The binder covers two neighbouring stretches of its target, a DUF5329 domain-containing protein from Variovorax. One is a leucine-rich helix near the N-terminus. The other is a more polar patch, where loops, strands and another helix come together. The binder meets them with two helices and the loop that joins them.

Target sequence: MNLIRFLQRLLATTAVALCVAGLAYATPSPSEQKVIETLIERVADHKSMKFMRNGEEHDAAEAARHLRAKYDHFKDKIVTAEDFIRLCGTRSEVTKVPYKVRTANKGTRNSADFLHEELRQVRRQAKV

Starting binder: SPELEETERDLEILAKMIKSAKKFGVEYENAGLYQDLAFQATFIQMEAIIKEYKRLERLRKRLQ

Structure prediction before any mutation:
Amino acid sequence: MNLIRFLQRLLATTAVALCVAGLAYATPSPSEQKVIETLIERVADHKSMKFMRNGEEHDAAEAARHLRAKYDHFKDKIVTAEDFIRLCGTRSEVTKVPYKVRTANKGTRNSADFLHEELRQVRRQAKV
Amino acid sequence: SPELEETERDLEILAKMIKSAKKFGVEYENAGLYQDLAFQATFIQMEAIIKEYKRLERLRKRLQ
Repeated sequence: MNLIRFLQRLLATTAVALCVAGLAYATPSPSEQKVIETLIERVADHKSMKFMRNGEEHDAAEAARHLRAKYDHFKDKIVTAEDFIRLCGTRSEVTKVPYKVRTANKGTRNSADFLHEELRQVRRQAKV
Repeated sequence: SPELEETERDLEILAKMIKSAKKFGVEYENAGLYQDLAFQATFIQMEAIIKEYKRLERLRKRLQ
């Protein structure tokens, strides 16, 4: 297939894809929604952490807003907080580069690892 | 060969399109604009162009 025909087909398929909306198949339970909301709040509360996304550094408030925007985007595919971390807190959709977090005392690590650690704490607190 | 030269030209064009799409996509994604129609169109197109780029890379190897 030559390049011009490829580009013509791409434009047509893009228009079709934008016109079809998938049905929502998944949603978190009320208790799991609370866990996810608590994770986002905990991110916002880590005010000294820096959140690294696509070569840009963001503060905690920006990171929490971004996680919420991404949560709203993926909401029909998320059942568990683990789904939320995988789909929203792990990597860029555009570049596929993993998100990073940085603190003075622990250095740089994957955002997913940080979020799983926070999730374990949230789940322990919910059991008490 | 004429086919190899056309393939290399197409690869160059697609590489420029990917670079532009990534720059646009990163700006919108970093701003959290996932529901913006221009972002969604760019993302769909970028994924398809990357796939076609990889297909042509394999073709170039066979033509060499």

All structures here are predictions, and the effect of each substitution is inferred from a model's assessment of the interface rather than measured. Each step is compared with the template, the best design so far.

The first step, Q45I, is predicted to be deleterious. Gln45, on the binder's second helix, rests against the target's Leu10 and Thr14. Isoleucine looks reasonable for such a greasy surface, but the model cannot place this variant reliably, so there are no new contacts to interpret.

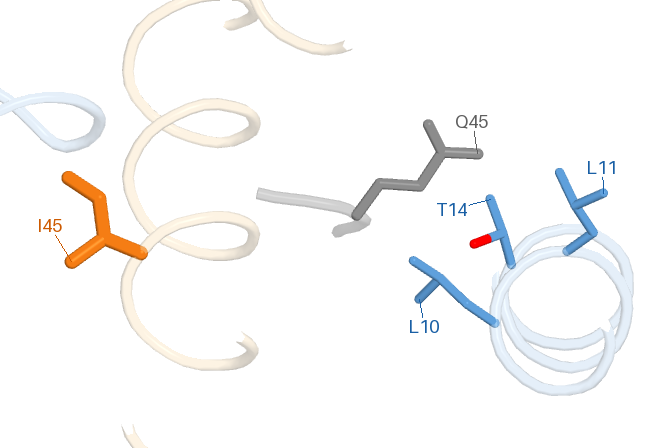
Q45I overlaid on the template's pose near target Leu10, Leu11 and Thr14, with the old side chain gray, the new one orange and target residues blue. Only one of the repeated predictions is pictured each time, with dashes for its possible hydrogen bonds; only those that persist from model to model count as bonds in the text.

With Q45L, computed binding also goes down, and the pose is again uncertain. Leucine branches farther from the backbone and suits helices better than isoleucine, yet neither improves on glutamine in this template.

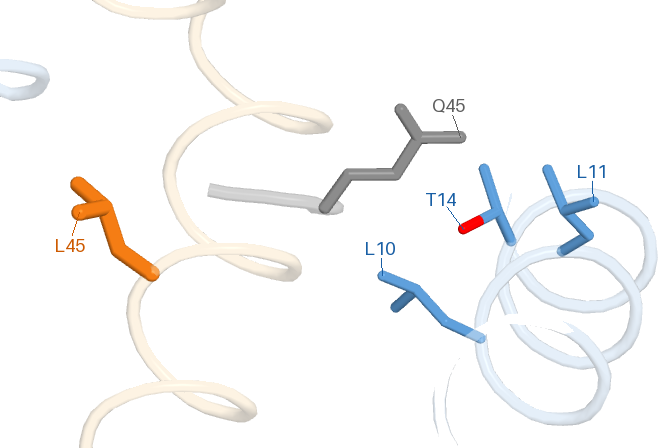
Q45L overlaid on the template's pose near target Leu10, Leu11 and Thr14.

E52R is expected to hurt. The binder's Glu52 lies against the target's Phe6. Arginine reverses the charge and lengthens the side chain, but without a dependable pose neither difference can be singled out.

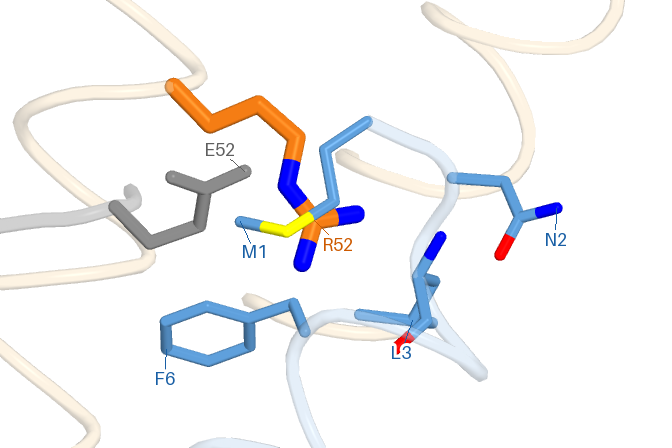
E52R overlaid on the template's pose near target Leu3 and Phe6.

Q40V is computed to be unfavorable and leaves the binder's placement in doubt. Its Gln40 only grazes the target's Leu18, so lost contact explains little. Valine's weak preference for helices may contribute.

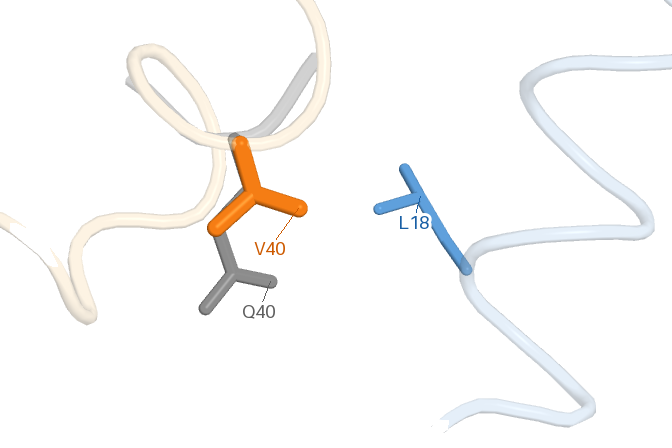
Q40V beside target Leu18.

For M17L, the prediction is neutral. Met17, on the binder's first helix, sits against the target's Leu7, which the shorter leucine hardly reaches. Meanwhile the binder's Ala48 gains contact with the target's Leu10, perhaps in compensation. The starting design remains the template.

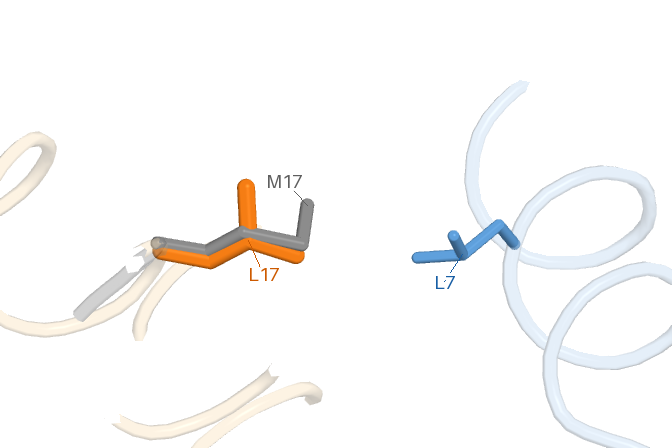
M17L beside target Leu7.

G25L sends computed binding sharply up. With no side chain, the binder's Gly25 scarcely meets Val94 in a target loop, whereas leucine packs against it. Covering this nonpolar residue and steadying the first helix probably both help. The gain comes even though the binder's Met46 eases off Val94 and its Glu47 loses a salt bridge to the target's Lys96. This variant becomes the template.

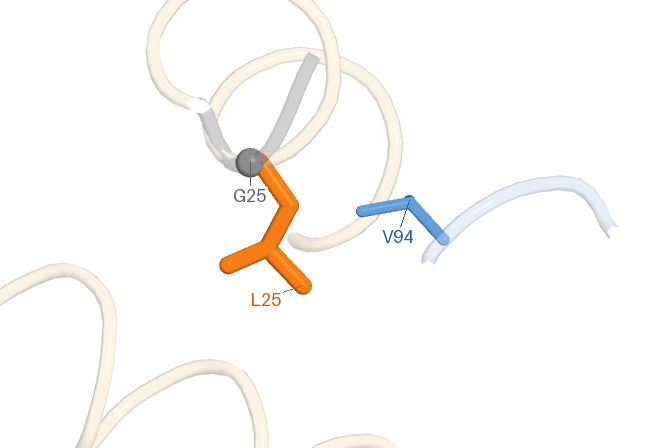
G25L beside target Val94.

The E29K variant is predicted to bind far worse. The binder's Glu29 hydrogen-bonds to the target's Asn54 and Ser92 and to the backbone of Glu93, makes a backbone-mediated hydrogen bond with His66, and lies against the loop from Ser92 to Val94. Lysine yields no trustworthy pose. Its side chain donates hydrogen bonds where glutamate accepts them, which would plausibly unravel this network.

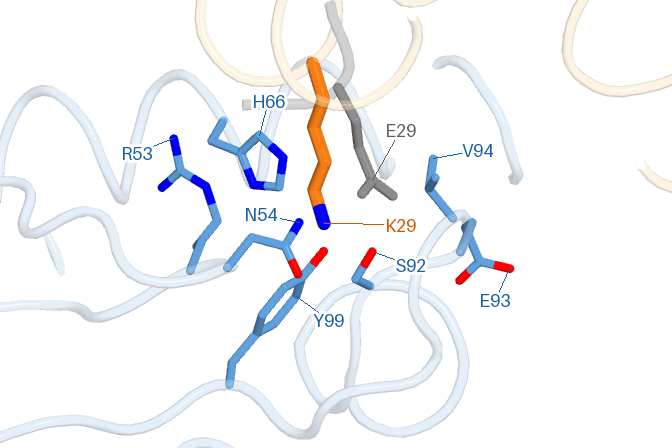
E29K overlaid on the template's pose among target Asn54, His66, Ser92, Glu93 and Val94.

E29P is likewise computed to be strongly unfavorable, with no reliable placement. Proline has no polar side-chain group to offer the target's loop, and it may also distort the binder's helix.

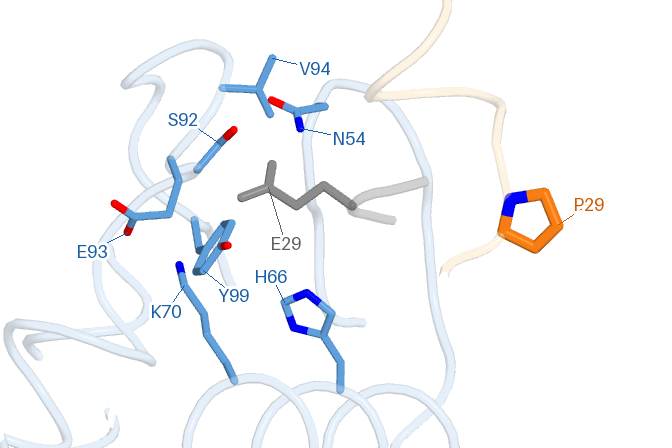
E29P overlaid on the template's pose among target Asn54, His66, Ser92, Glu93 and Val94.

Computed binding falls steeply with Y34N. From the binder's connecting loop, Tyr34 hydrogen-bonds to the target's His66 and lies along His66, Ala69, Lys70 and His73. The variant's pose is unresolved, but asparagine is probably too small to cover that helical face.

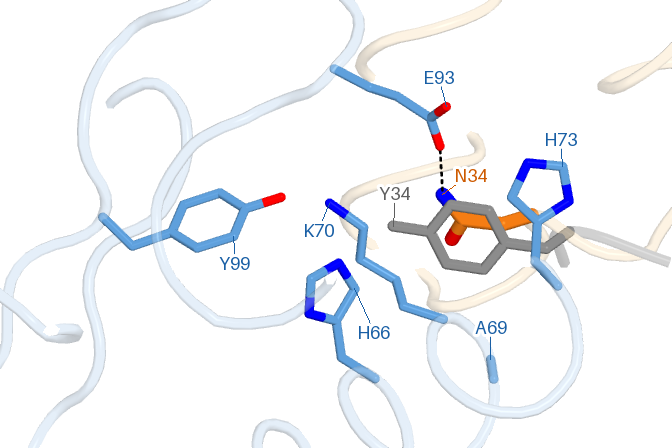
Y34N near target His66, Ala69, Lys70 and His73.

Y34S, too, is expected to hurt badly, and again the model settles on no clear pose. Serine keeps a hydroxyl but lacks the ring that holds it out toward the target. Together, the two replacements suggest that polarity cannot stand in for tyrosine's reach and broad surface.

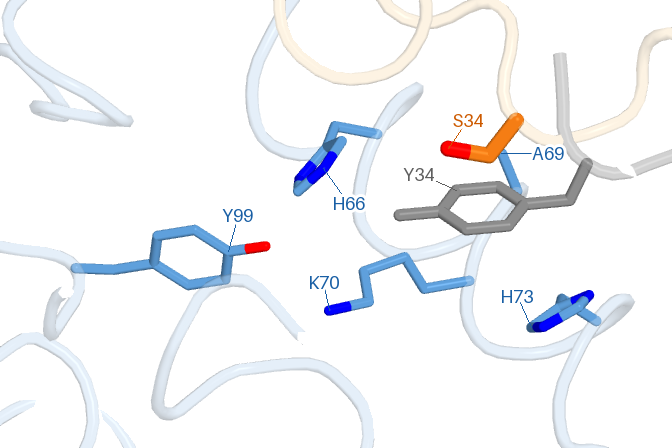
Y34S near target His66, Ala69, Lys70 and His73.

M46Y is predicted to be beneficial. The binder's Met46 now only brushes the target's Val94, and the larger tyrosine restores packing there from the second helix. That apparently outweighs the loss of the hydrogen bond between binder Glu29 and target Asn54. The template now carries G25L/M46Y.

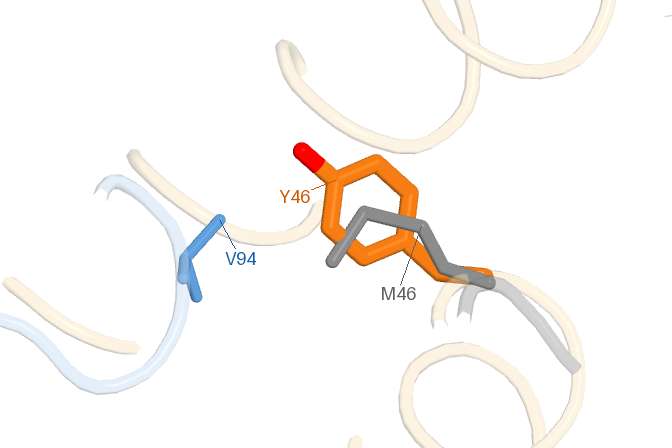
M46Y beside target Val94.

Q45I returns on this template and leaves computed binding about level. Isoleucine touches the target's Leu10 and Thr14 just as glutamine does, while the binder's Ile49 loses contact with the target's Phe6 and Leu10. The substitution is not kept. Its earlier penalty evidently depends on the rest of the design, and in neither setting does extra hydrophobicity pay.

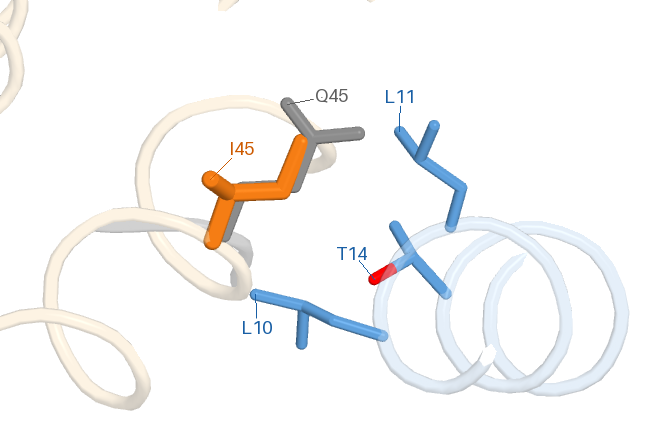
Q45I near target Leu10, Leu11 and Thr14.

With V26E, the design is predicted to bind worse. The binder's Val26 contacts the target's Asn54 and Val94. Glutamate keeps Val94 and trades Asn54 for Thr95, while the binder's Tyr46 comes away from Val94. An unpaired charge beside this nonpolar cluster is a plausible cost.

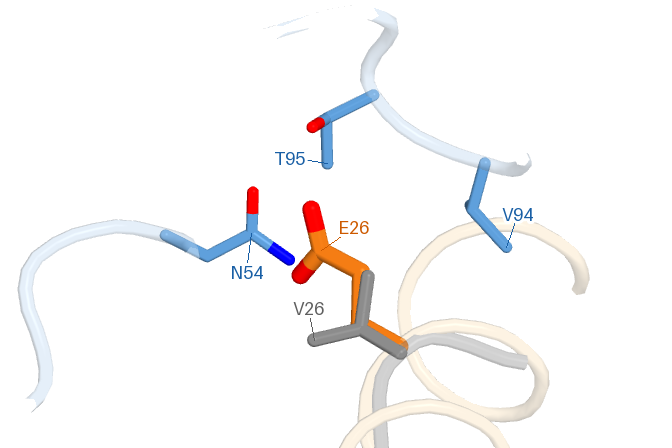
V26E near target Asn54, Val94 and Thr95.

Q40L lowers computed binding. Like the binder's glutamine, leucine only skims the target's Leu18, and it adds just a glancing touch on His73. These contacts do not explain the drop. Since leucine favors helices, valine's earlier result may have more to do with losing a polar residue than with helix preference.

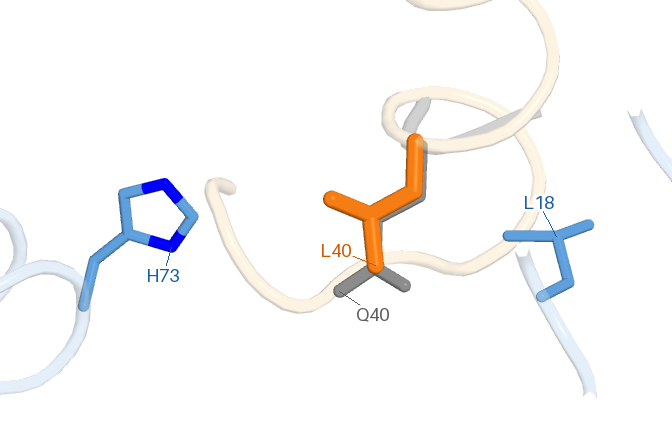
Q40L near target Leu18 and His73.

The predicted effect of F43H is neutral. The binder's Phe43 packs against the target's Glu93 and Val94; histidine stays on Glu93 and hydrogen-bonds to its backbone, but leaves Val94. Elsewhere in the binder, Tyr46 also loses Val94, and Glu29 regains its bond to the target's Asn54. Polar gains seem to balance packing losses, and the template keeps phenylalanine.

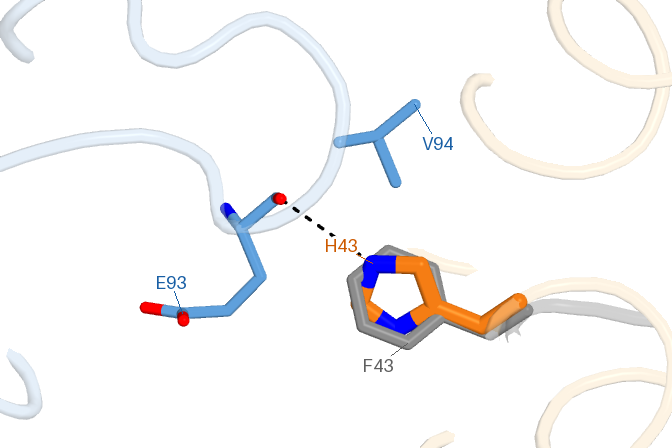
F43H near target Glu93 and Val94.

E29Q is predicted to be strongly deleterious. Glutamine still hydrogen-bonds to the target's Asn54, Ser92 and Glu93, but the link to His66 and the bond to the Glu93 backbone disappear. The binder's Val26 and Phe39 lose the target's Val94, and its Asn30 loses Asn54. Because glutamine has nearly glutamate's shape, the carboxylate itself appears to matter, consistent with the lysine and proline results.

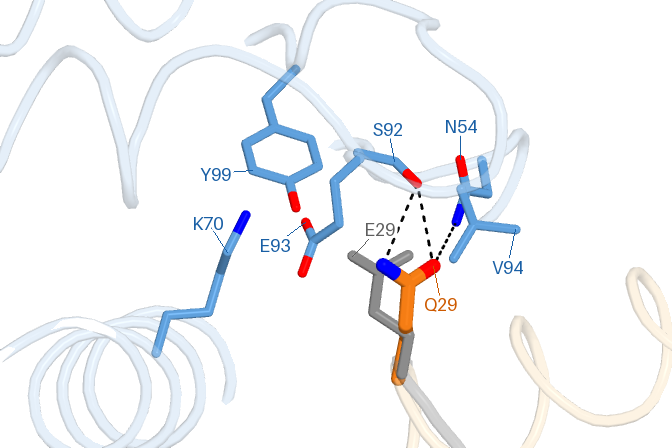
E29Q among target Asn54, Ser92, Glu93 and Val94.

Computed binding goes up with N30D. The binder's Asn30 makes a backbone-mediated hydrogen bond with the target's Arg53 and another hydrogen bond with Asn54. Aspartate keeps the first and replaces the second with a salt bridge to Arg53 and a hydrogen bond to the target's His58. Although the binder's Val26 also loses Asn54, a negative charge seems well matched here. N30D joins the template.

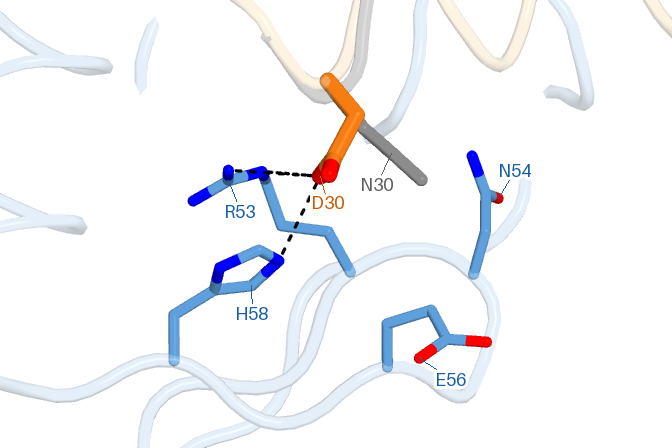
N30D near target Arg53, Asn54, Glu56 and His58.

L25Q is expected to hurt greatly. Glutamine still lies against the target's Val94, and the binder's Lys22 gains packing and a hydrogen bond there, while its Ile44 reaches the target's Ala17. However, binder Val26 loses Val94 and binder Ala48 loses target Leu10. With leucine ahead of both glycine and glutamine, the likely lesson is that touching Val94 is not enough: this side chain should be nonpolar.

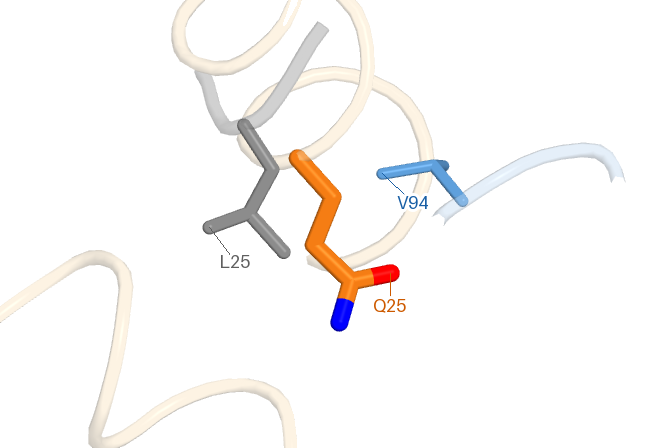
L25Q beside target Val94.

The best design overall carries G25L/N30D/M46Y. It has a confidently modelled interface and is predicted to bind far better than the starting binder.

Final binder: SPELEETERDLEILAKMIKSAKKFLVEYEDAGLYQDLAFQATFIQYEAIIKEYKRLERLRKRLQ

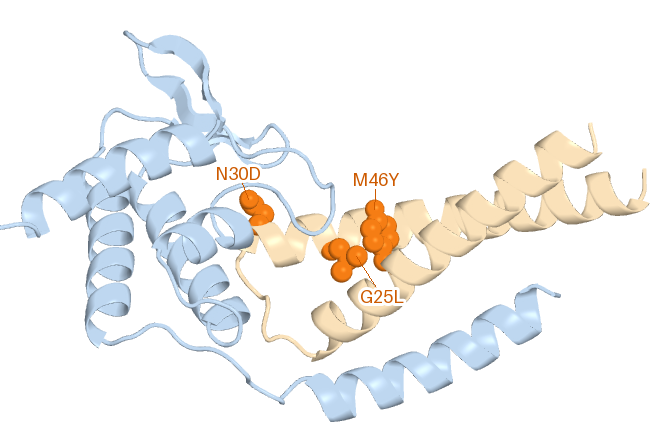
The final complex, with the target pale blue, the binder pale orange and the side chains that differ from the start as orange spheres.

The predictions favor a binder that surrounds the target's Val94 with nonpolar and aromatic side chains, here Leu25, Val26, Phe39, Phe43 and Tyr46, although histidine is tolerated at position 43. They favor two acidic binder residues: Glu29 against the target's Ser92 and Glu93, and Asp30 against Arg53 and His58. The binder's Tyr34 supplies the large ring that the target's helix from His66 to His73 appears to need.

Along the target's N-terminal helix, binder residues 10, 13, 14 and 17 cover Leu3 and Leu7, while 44, 45, 48, 49 and 52 cover the stretch from Phe6 to Leu18. No substitution tried along this helix raises computed binding. In the binder, the predictions argue against losing the carboxylate at 29, shrinking Tyr34, putting glutamine at 25 or glutamate at 26, reversing the charge at 52, and making 40 or 45 hydrophobic simply because a target leucine is nearby.